# Varying a nanobody against a Luteimonas DUF2188 domain-containing protein

Target sequence: MVRELIEVEASGDGWLVRGEGAALSCATKLQAIEQAHTLASRRYVETGRPTAVRVPVVGGMAVIVGACG

Starting nanobody, numbered sequentially rather than by an antibody scheme: QVQLVESGGGSVQAGGSLRLSCAASGSTRIIVMTGWFRQAPGKEREGVAALKRFFGHKYYANSVKGRFTVSLDNAKNTVYLQMNSLKPEDTALYYCAASDRFSFGRLEPSKYDYWGQGTQVTVSA

The two are predicted to dock like this:
């Protein structure tokens, strides 16, 4: 099954939450992760497709920190 | 637009068990986080347990870890709190709460917008 990813990434002095056709700027990483979880939940409810939140960690890697469905 | 109704409270002797229920109605599709809180007379309301809807992550206050379990039945829009090995210190008015936004302050009352009226739990020695 194709899982829709909601991605958190550093962007300038802030953070970006990126999903299908949408982007949201946040001042902090914590805020971005919170918004990403909210968006993943709403997308899952709206579409019925599984979703996940992906977040960068130390060293520049990105990991899945939560999944709906 | 969201209403929460708690039930299942009552009186029990120390060491006993109770199961609380929180039925949600109204615009329940917006709920992404639920929690249980309690308030004893003369004390501030404190977080007990919380659950990320759809993700399945659960969080507990240290005082209840290993004794309480939060769970969710999405089909019934109902959240449960199973309370085992109850102590007199667990005596309180228990509230169900919900939020349409995710927050890392999962056990902080200020992070929840929707509240029930509470159900009393009394644990006698």
């Amino acid at each position: 099954m194709v899982r829709e990813l909601i991605e958190v990434e550093a962007s300038g002095d802030g953070w970006l939450v990126r999903g299908e056709g949408a982007a949201l700027s946040c001042a902090t990483k914590l805020q971005a992760i919170e918004q990403a979880h909210t968006l993943a939940s709403r997308r899952y409810v709206e579409t019925g497709r599984p979703t996940a939140v992906r977040v960068p960690v130390v060293g520049g890697m990105a990991v899945i920190v939560g999944a709906c469905g | 637009q969201v209403q929460l109704v708690e039930s299942g409270g009552g009186s029990v002797q120390a060491g006993g068990s109770l199961r609380l229920s929180c039925a949600a109605s109204g615009s329940t599709r917006i709920i992404v986080m639920t929690g249980w809180f309690r308030q004893a007379p003369g004390k501030e309301r404190e977080g007990v347990a919380a659950l990320k809807r759809f993700f399945g992550h659960k969080y507990y206050a240290n005082s209840v870890k290993g004794r309480f379990t939060v769970s969710l039945d999405n089909a019934k829009n109902t959240v449960y709190l199973q309370m085992n090995s109850l102590k007199p210190e667990d005596t309180a008015l228990y509230y169900c709460a919900a939020s349409d936004r995710f927050s890392f302050g999962r056990l902080e009352p200020s992070k929840y917008d929707y509240w029930g009226q509470g159900t009393q739990v009394t644990v006698s020695a």

All structures and binding effects described here are computed predictions, and none comes from a laboratory measurement.

## R to K at position 29

Binder R29, in the CDR1 loop, rests against target V45. With lysine in its place, the variant is predicted to bind better and becomes the current lead. K29 keeps both the positive charge and the contact with V45, so the contacts do not explain the gain.

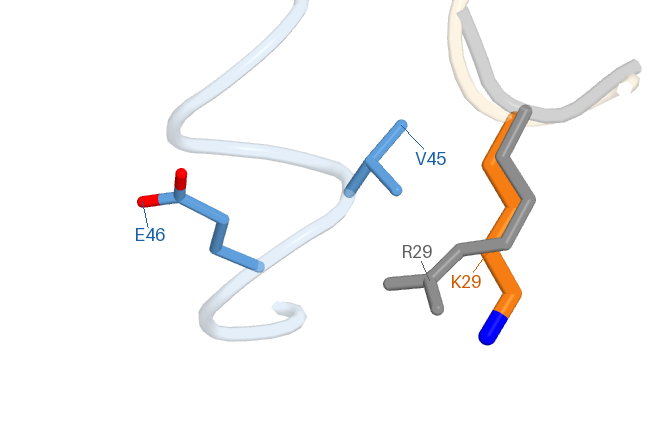
R to K at position 29, with the old side chain in gray, the new one in orange and target V45 and E46 in blue. Each close-up shows one of several predicted models, with close polar atoms joined by dashes; some don't hold up in repeat predictions, and the text doesn't count them.

## K to M at position 52, F to L at 54, D to N at 100

In CDR2, binder K52 hydrogen-bonds to target H37, while F54 lies against target S41, Y44, V45 and C68. In CDR3, D100 has a backbone hydrogen bond with target R42. Substituting all three is predicted to worsen binding, and the current lead stands.

M52 has no lasting contact, L54 loses V45, and N100 only grazes target T38. Binder F55 also leaves target V53. Several small losses may add up here.

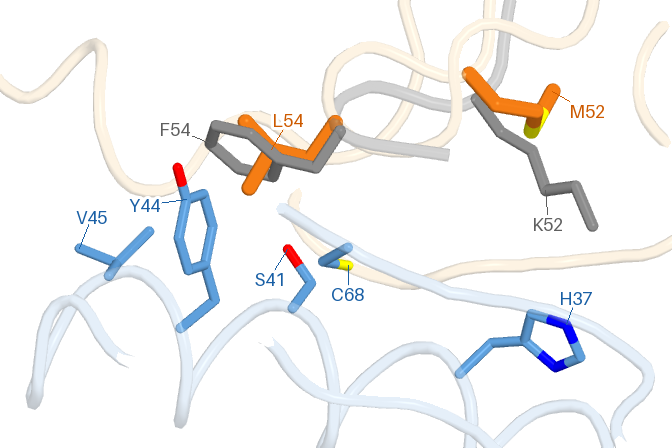
F to L at position 54 and K to M at 52, with target H37, S41, Y44, V45 and C68.

## D to E at position 100

This substitution lengthens the acidic binder residue that hydrogen-bonds to target R42. Predicted binding is about the same, so the current lead keeps D100. E100 preserves the backbone bond, which seems indifferent to one extra methylene group.

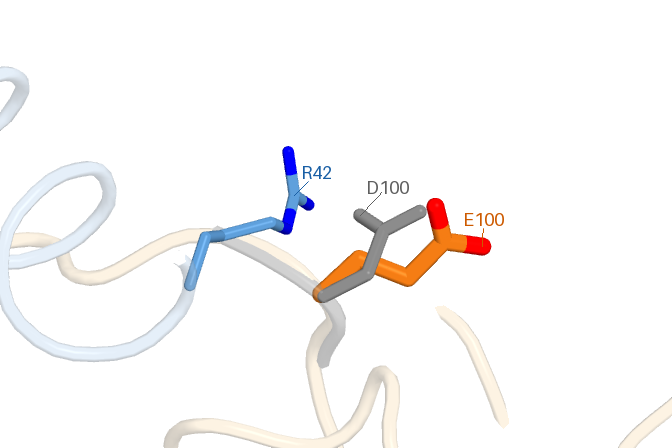
D to E at position 100, beside target R42.

## F to D at position 55, D to T at 100, F to R at 104

Binder F55 covers target H37, V53 and the strand residues G66, A67 and C68. Binder D100 bonds to target R42, and F104 sits on target helix residues L30, I33 and E34, with a backbone hydrogen bond to E34. The variant is predicted to bind far worse and is dropped.

It has no reliable placement on the target. Putting charges where two nonpolar rings were packed is a plausible cause, since burying a charge means stripping away its water.

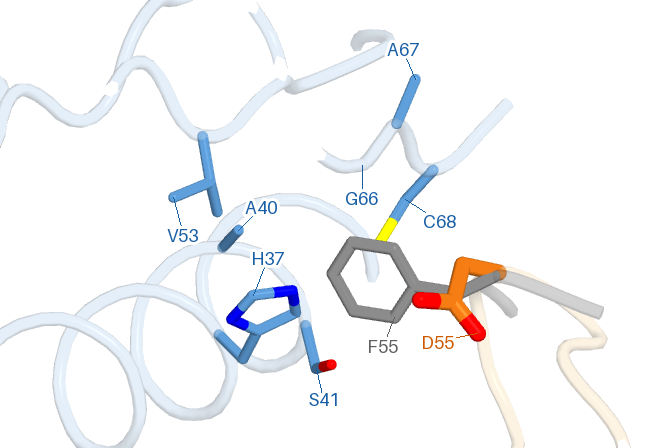
F to D at position 55, overlaid on the current lead's pose near target H37, V53 and G66 to C68.

## F to S at position 54, D to A at 100, F to I at 102

Binder F54 occupies the patch around target Y44, and D100 bonds to target R42. Binder F102 leans on target H37 and has a backbone hydrogen bond with T38. Predicted binding is much worse after these substitutions, and none is kept.

No dependable complex emerges. The loss of two broad aromatic surfaces is a likely reason, though the three effects cannot be separated.

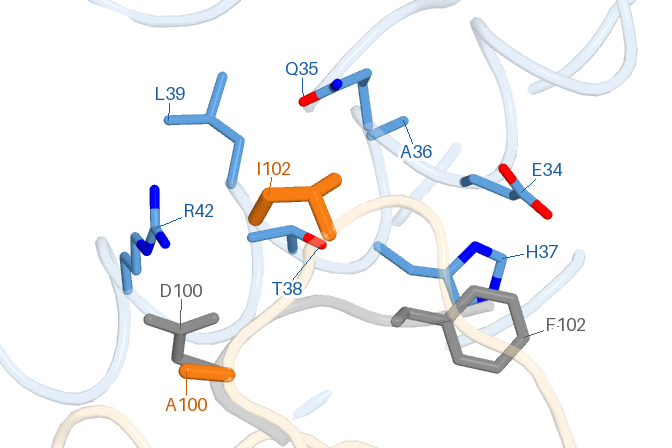
F to I at position 102 and D to A at 100, superimposed on the current lead's pose near target E34, H37, T38 and R42.

## F to L at position 55

Binder F55, which spans target H37, V53 and G66 to C68, now changes alone. The leucine variant is predicted to bind worse, so F55 stays. L55 reaches only target A67. Leucine is also hydrophobic, which suggests that it takes the ring's breadth to bridge the target's helix and strand.

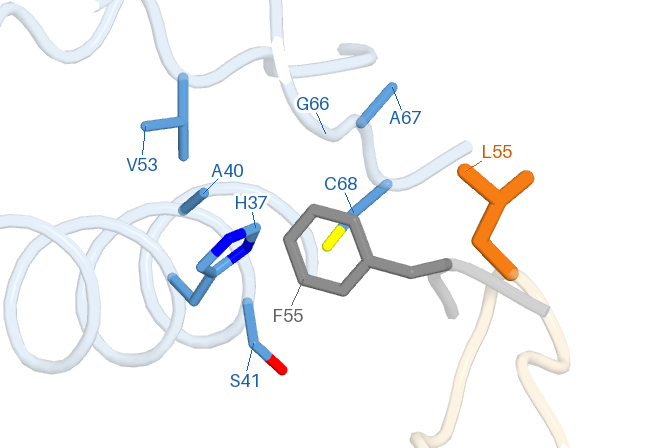
F to L at position 55, with target H37, V53 and G66 to C68.

## F to L at position 54, F to N at 102, F to L at 104

These three binder rings sit by target Y44, H37 and I33, respectively. Replacing them gives a variant predicted to bind far worse, and the current lead is unchanged. Its position on the target is too uncertain to assign contacts. The smaller side chains probably give up too much packing between them.

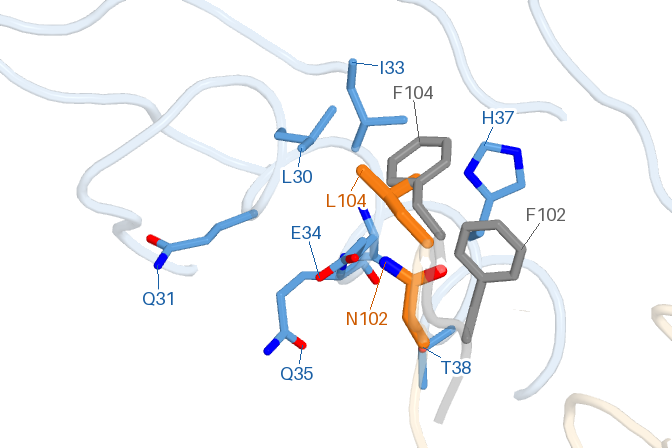
F to N at position 102 and F to L at 104, overlaid on the current lead's pose near target L30, I33, E34, H37 and T38.

## F to K at position 102

Here only binder F102 changes, at its site on target H37 and T38. The variant is predicted to bind much worse and is set aside. This one substitution is enough to leave no trustworthy binding arrangement. A flexible, charged lysine is presumably a poor replacement for a flat ring against histidine.

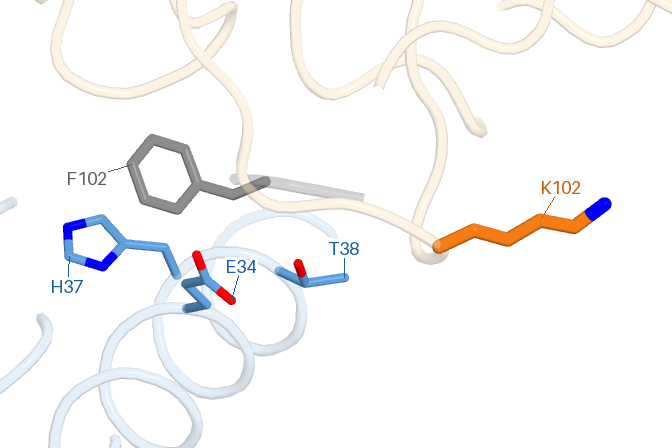
F to K at position 102, superimposed on the current lead's pose with target E34, H37 and T38.

## V to R at position 32

Binder V32, in CDR1, touches target S41. Arginine here is predicted to bind worse, so valine remains.

R32 gains a hydrogen bond to S41, but binder K29 loses target V45, and binder D100 and F102 lose their backbone bonds to the target. The long side chain may push the neighboring loops out of place, costing more than its new bond provides.

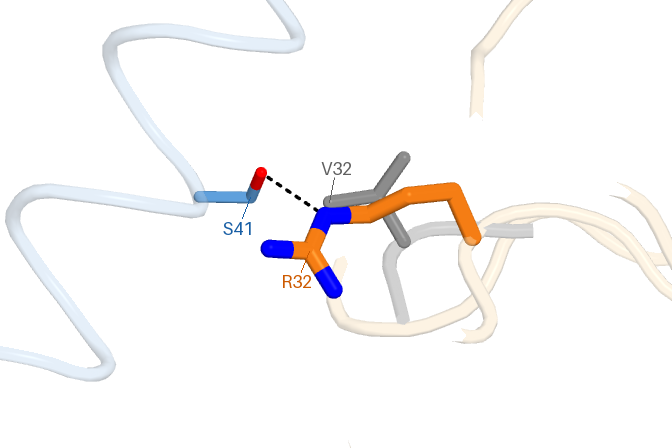
V to R at position 32, beside target S41.

## K to V at position 29

Binder K29, which contacts target V45, becomes a short, branched valine. Predicted binding hardly changes, and the current lead keeps lysine. V29 makes no consistent contact, but neighboring binder I30 now settles against target R42 and V45, which may compensate.

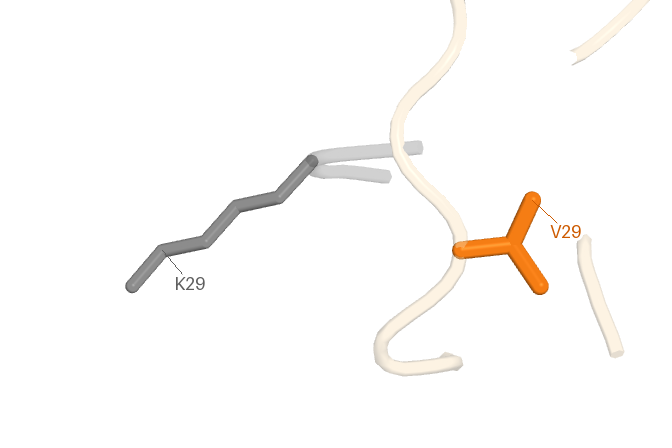
K to V at position 29, with the earlier binder overlaid on the new pose and no target residue near enough to draw.

## F to G at position 55, F to N at 102, F to I at 104

Binder F55 reaches the target's strand, while F102 and F104 line the target's helix from L30 to T38. With all three replaced, predicted binding is far worse and the variant is discarded. It cannot be placed with confidence. Lost packing is again the likely cause: glycine has no side chain, and neither asparagine nor isoleucine offers an aromatic face.

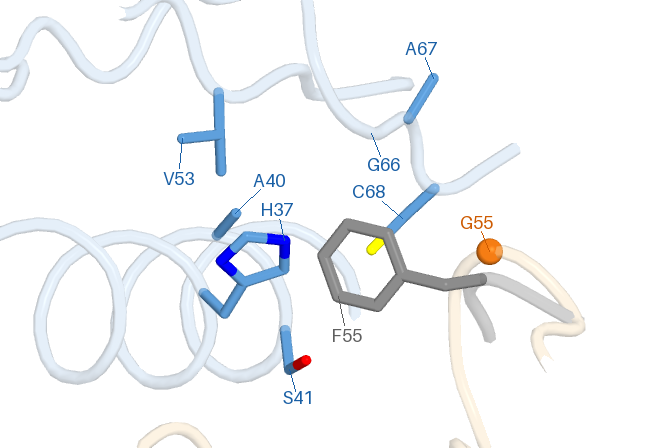
F to G at position 55, overlaid on the current lead's pose near target H37, V53 and G66 to C68.

## I to Y at position 30

In the current lead, binder I30 has no stable contact with the target. The tyrosine variant is predicted to bind far better and takes over as the current lead.

Y30 lies against target R42, V45 and E46 and hydrogen-bonds to E46. Its ring and hydroxyl seem well suited to this mix of nonpolar and charged surface. Elsewhere, binder F55 gains target S41 and binder S103 bonds to target E34, while binder V32 and K52 lose their contacts. Some of the benefit may therefore come from a wider adjustment of the interface.

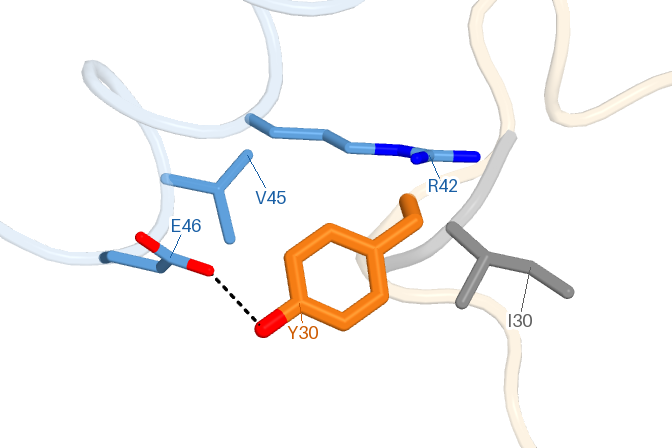
I to Y at position 30, with target R42, V45 and E46.

## F to M at position 102

Binder F102 now nestles against target E34, H37 and T38. Methionine makes predicted binding much worse and is not kept.

M102 retains H37 and the backbone bond to T38, but no longer packs against E34 or T38. Binder F55 loses target S41, and binder D100 and S103 lose their hydrogen bonds. Since both lysine and uncharged methionine fare poorly, the rigid ring itself probably matters.

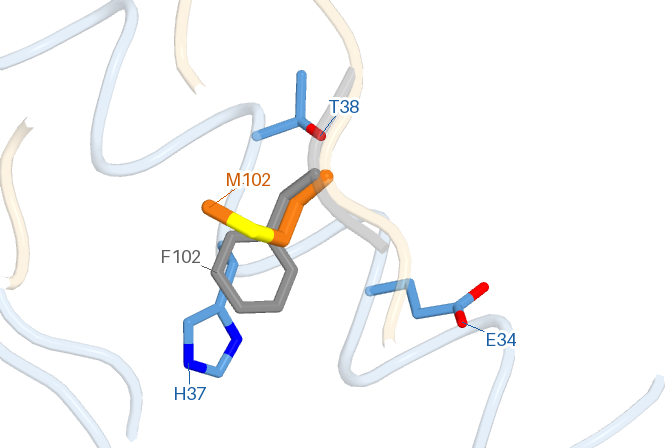
F to M at position 102, with target E34, H37 and T38.

## D to P at position 100, S to A at 103, F to S at 104

Binder D100 bonds to target R42, S103 bonds to target E34, and F104 covers target L30, I33 and E34. This variant is predicted to bind far worse, leaving the current lead in place.

P100 and A103 only brush the target. S104 keeps L30 and the backbone bond to E34 and adds another hydrogen bond there, but loses the packing on I33 and E34. Binder Y30, F55 and F102 also lose contacts. The new polar bond apparently cannot offset these combined losses.

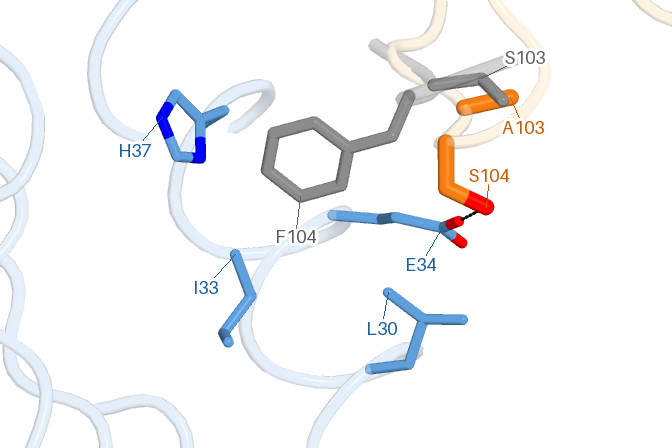
F to S at position 104 and S to A at 103, with target L30, I33, E34 and H37.

## Y to W at position 30

Binder Y30 contacts target R42, V45 and E46, with a hydrogen bond to E46. With the larger tryptophan, predicted binding is far worse, so tyrosine stays.

W30 touches the same residues without that bond. Binder V32 and K52 regain their earlier contacts, while binder F55, F102 and S103 lose some with target S41, T38 and E34, respectively. Tyrosine's shape, its hydroxyl or both may support a fit that neither isoleucine nor tryptophan achieves.

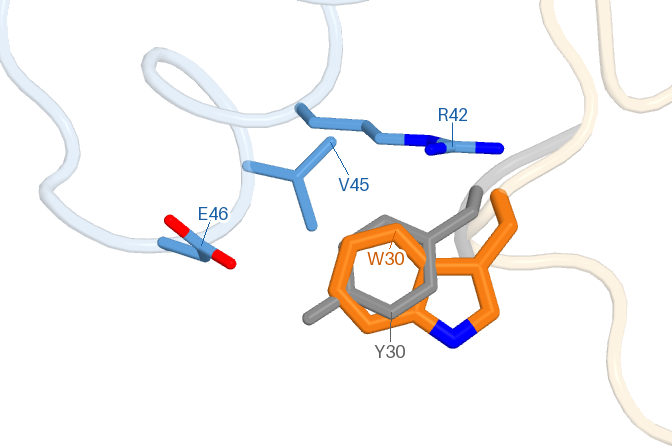
Y to W at position 30, with target R42, V45 and E46.

## F to I at position 54

Binder F54 rests on target S41, Y44, V45 and C68. The isoleucine variant is predicted to bind worse and is not carried forward. I54 misses V45, as leucine did, and binder F55 loses target G66. These smaller aliphatic side chains seem unable to cover the whole patch.

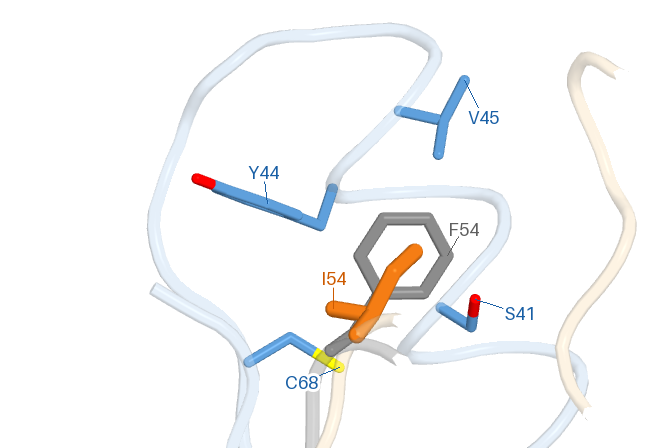
F to I at position 54, with target S41, Y44, V45 and C68.

## K to S at position 52, H to S at 57, D to E at 100

Binder K52 and H57 have no persistent target contacts in the current lead, and D100 has its backbone bond with target R42. The variant is predicted to bind better and becomes the current lead.

Neither serine engages the target steadily, and E100 only skims target T38 and R42. Binder F55 and F102 stop packing against target S41 and T38, respectively. These contacts do not account for the improvement, and no single substitution can be credited.

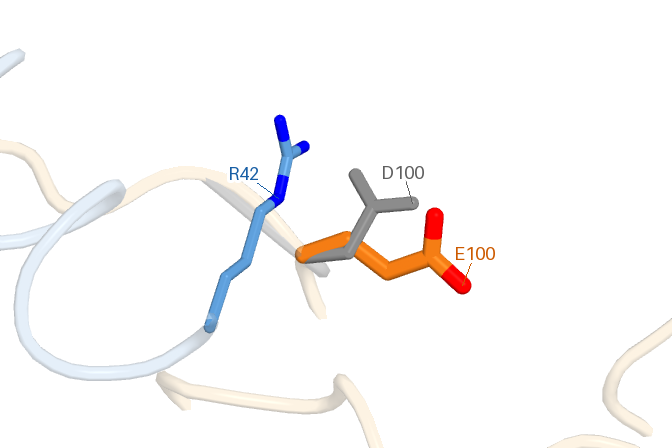
D to E at position 100, next to target R42.

## K to R at position 111

Binder K111, in CDR3, makes no regular contact with the target. Arginine leaves predicted binding essentially unchanged, so lysine is retained. R111 makes only glancing contact with target E34, probably too little for their opposite charges to help.

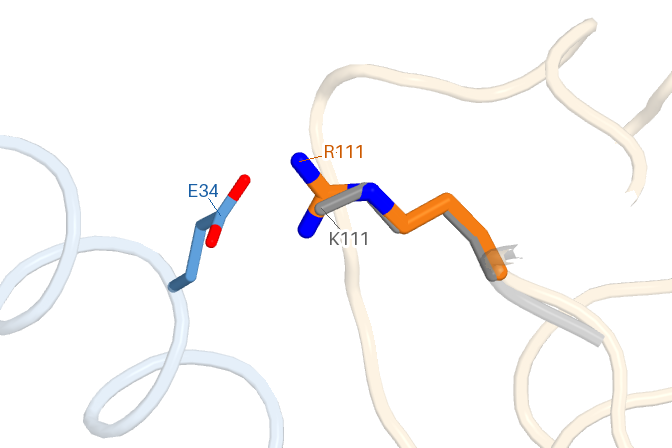
K to R at position 111, near target E34.

## The final design and what the target wants

The best design overall carries R to K at position 29, I to Y at 30, K to S at 52, H to S at 57 and D to E at 100. It is predicted to bind far better than the starting nanobody, and its interface is modelled with confidence.

Final sequence: QVQLVESGGGSVQAGGSLRLSCAASGSTKYIVMTGWFRQAPGKEREGVAALSRFFGSKYYANSVKGRFTVSLDNAKNTVYLQMNSLKPEDTALYYCAASERFSFGRLEPSKYDYWGQGTQVTVSA

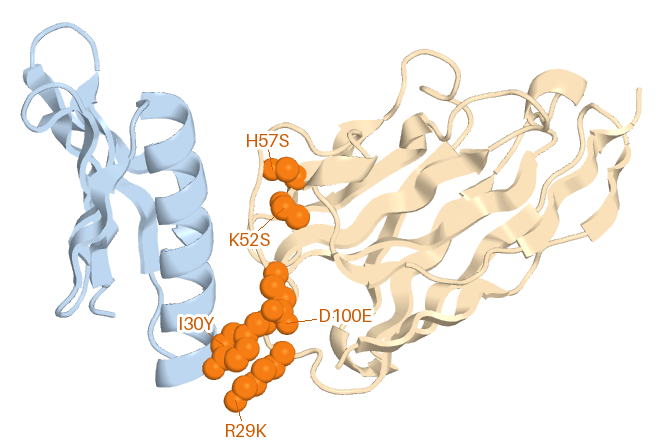
The whole final complex, with the target in pale blue, the binder in pale orange and side chains that differ from the start as orange spheres.

The predictions favor aromatic side chains spread along the target's helical face and adjoining strand. In CDR2, binder F54 covers target S41, Y44, V45 and C68, and binder F55 bridges target H37 and G66 to C68. In CDR3, binder F102 lies on target E34 and H37 with a backbone bond to T38, and binder S103 bonds to target E34. Binder F104 covers target L30, I33 and E34. Single substitutions support phenylalanine at 54, 55 and especially 102. The case for F104 is less direct, because it changes only in combinations.

In CDR1, the predictions strongly favor tyrosine at position 30, against target R42, V45 and E46. The final design keeps this packing without showing the hydrogen bond to E46, so fit may matter more than that bond. Position 29 accepts lysine or valine, and position 100 accepts either acidic residue.

The predictions argue against arginine at binder position 32, tryptophan at 30, and trading the interface phenylalanines for aliphatic, polar or charged residues. They favor keeping those rings closely packed, even when a replacement offers a new hydrogen bond.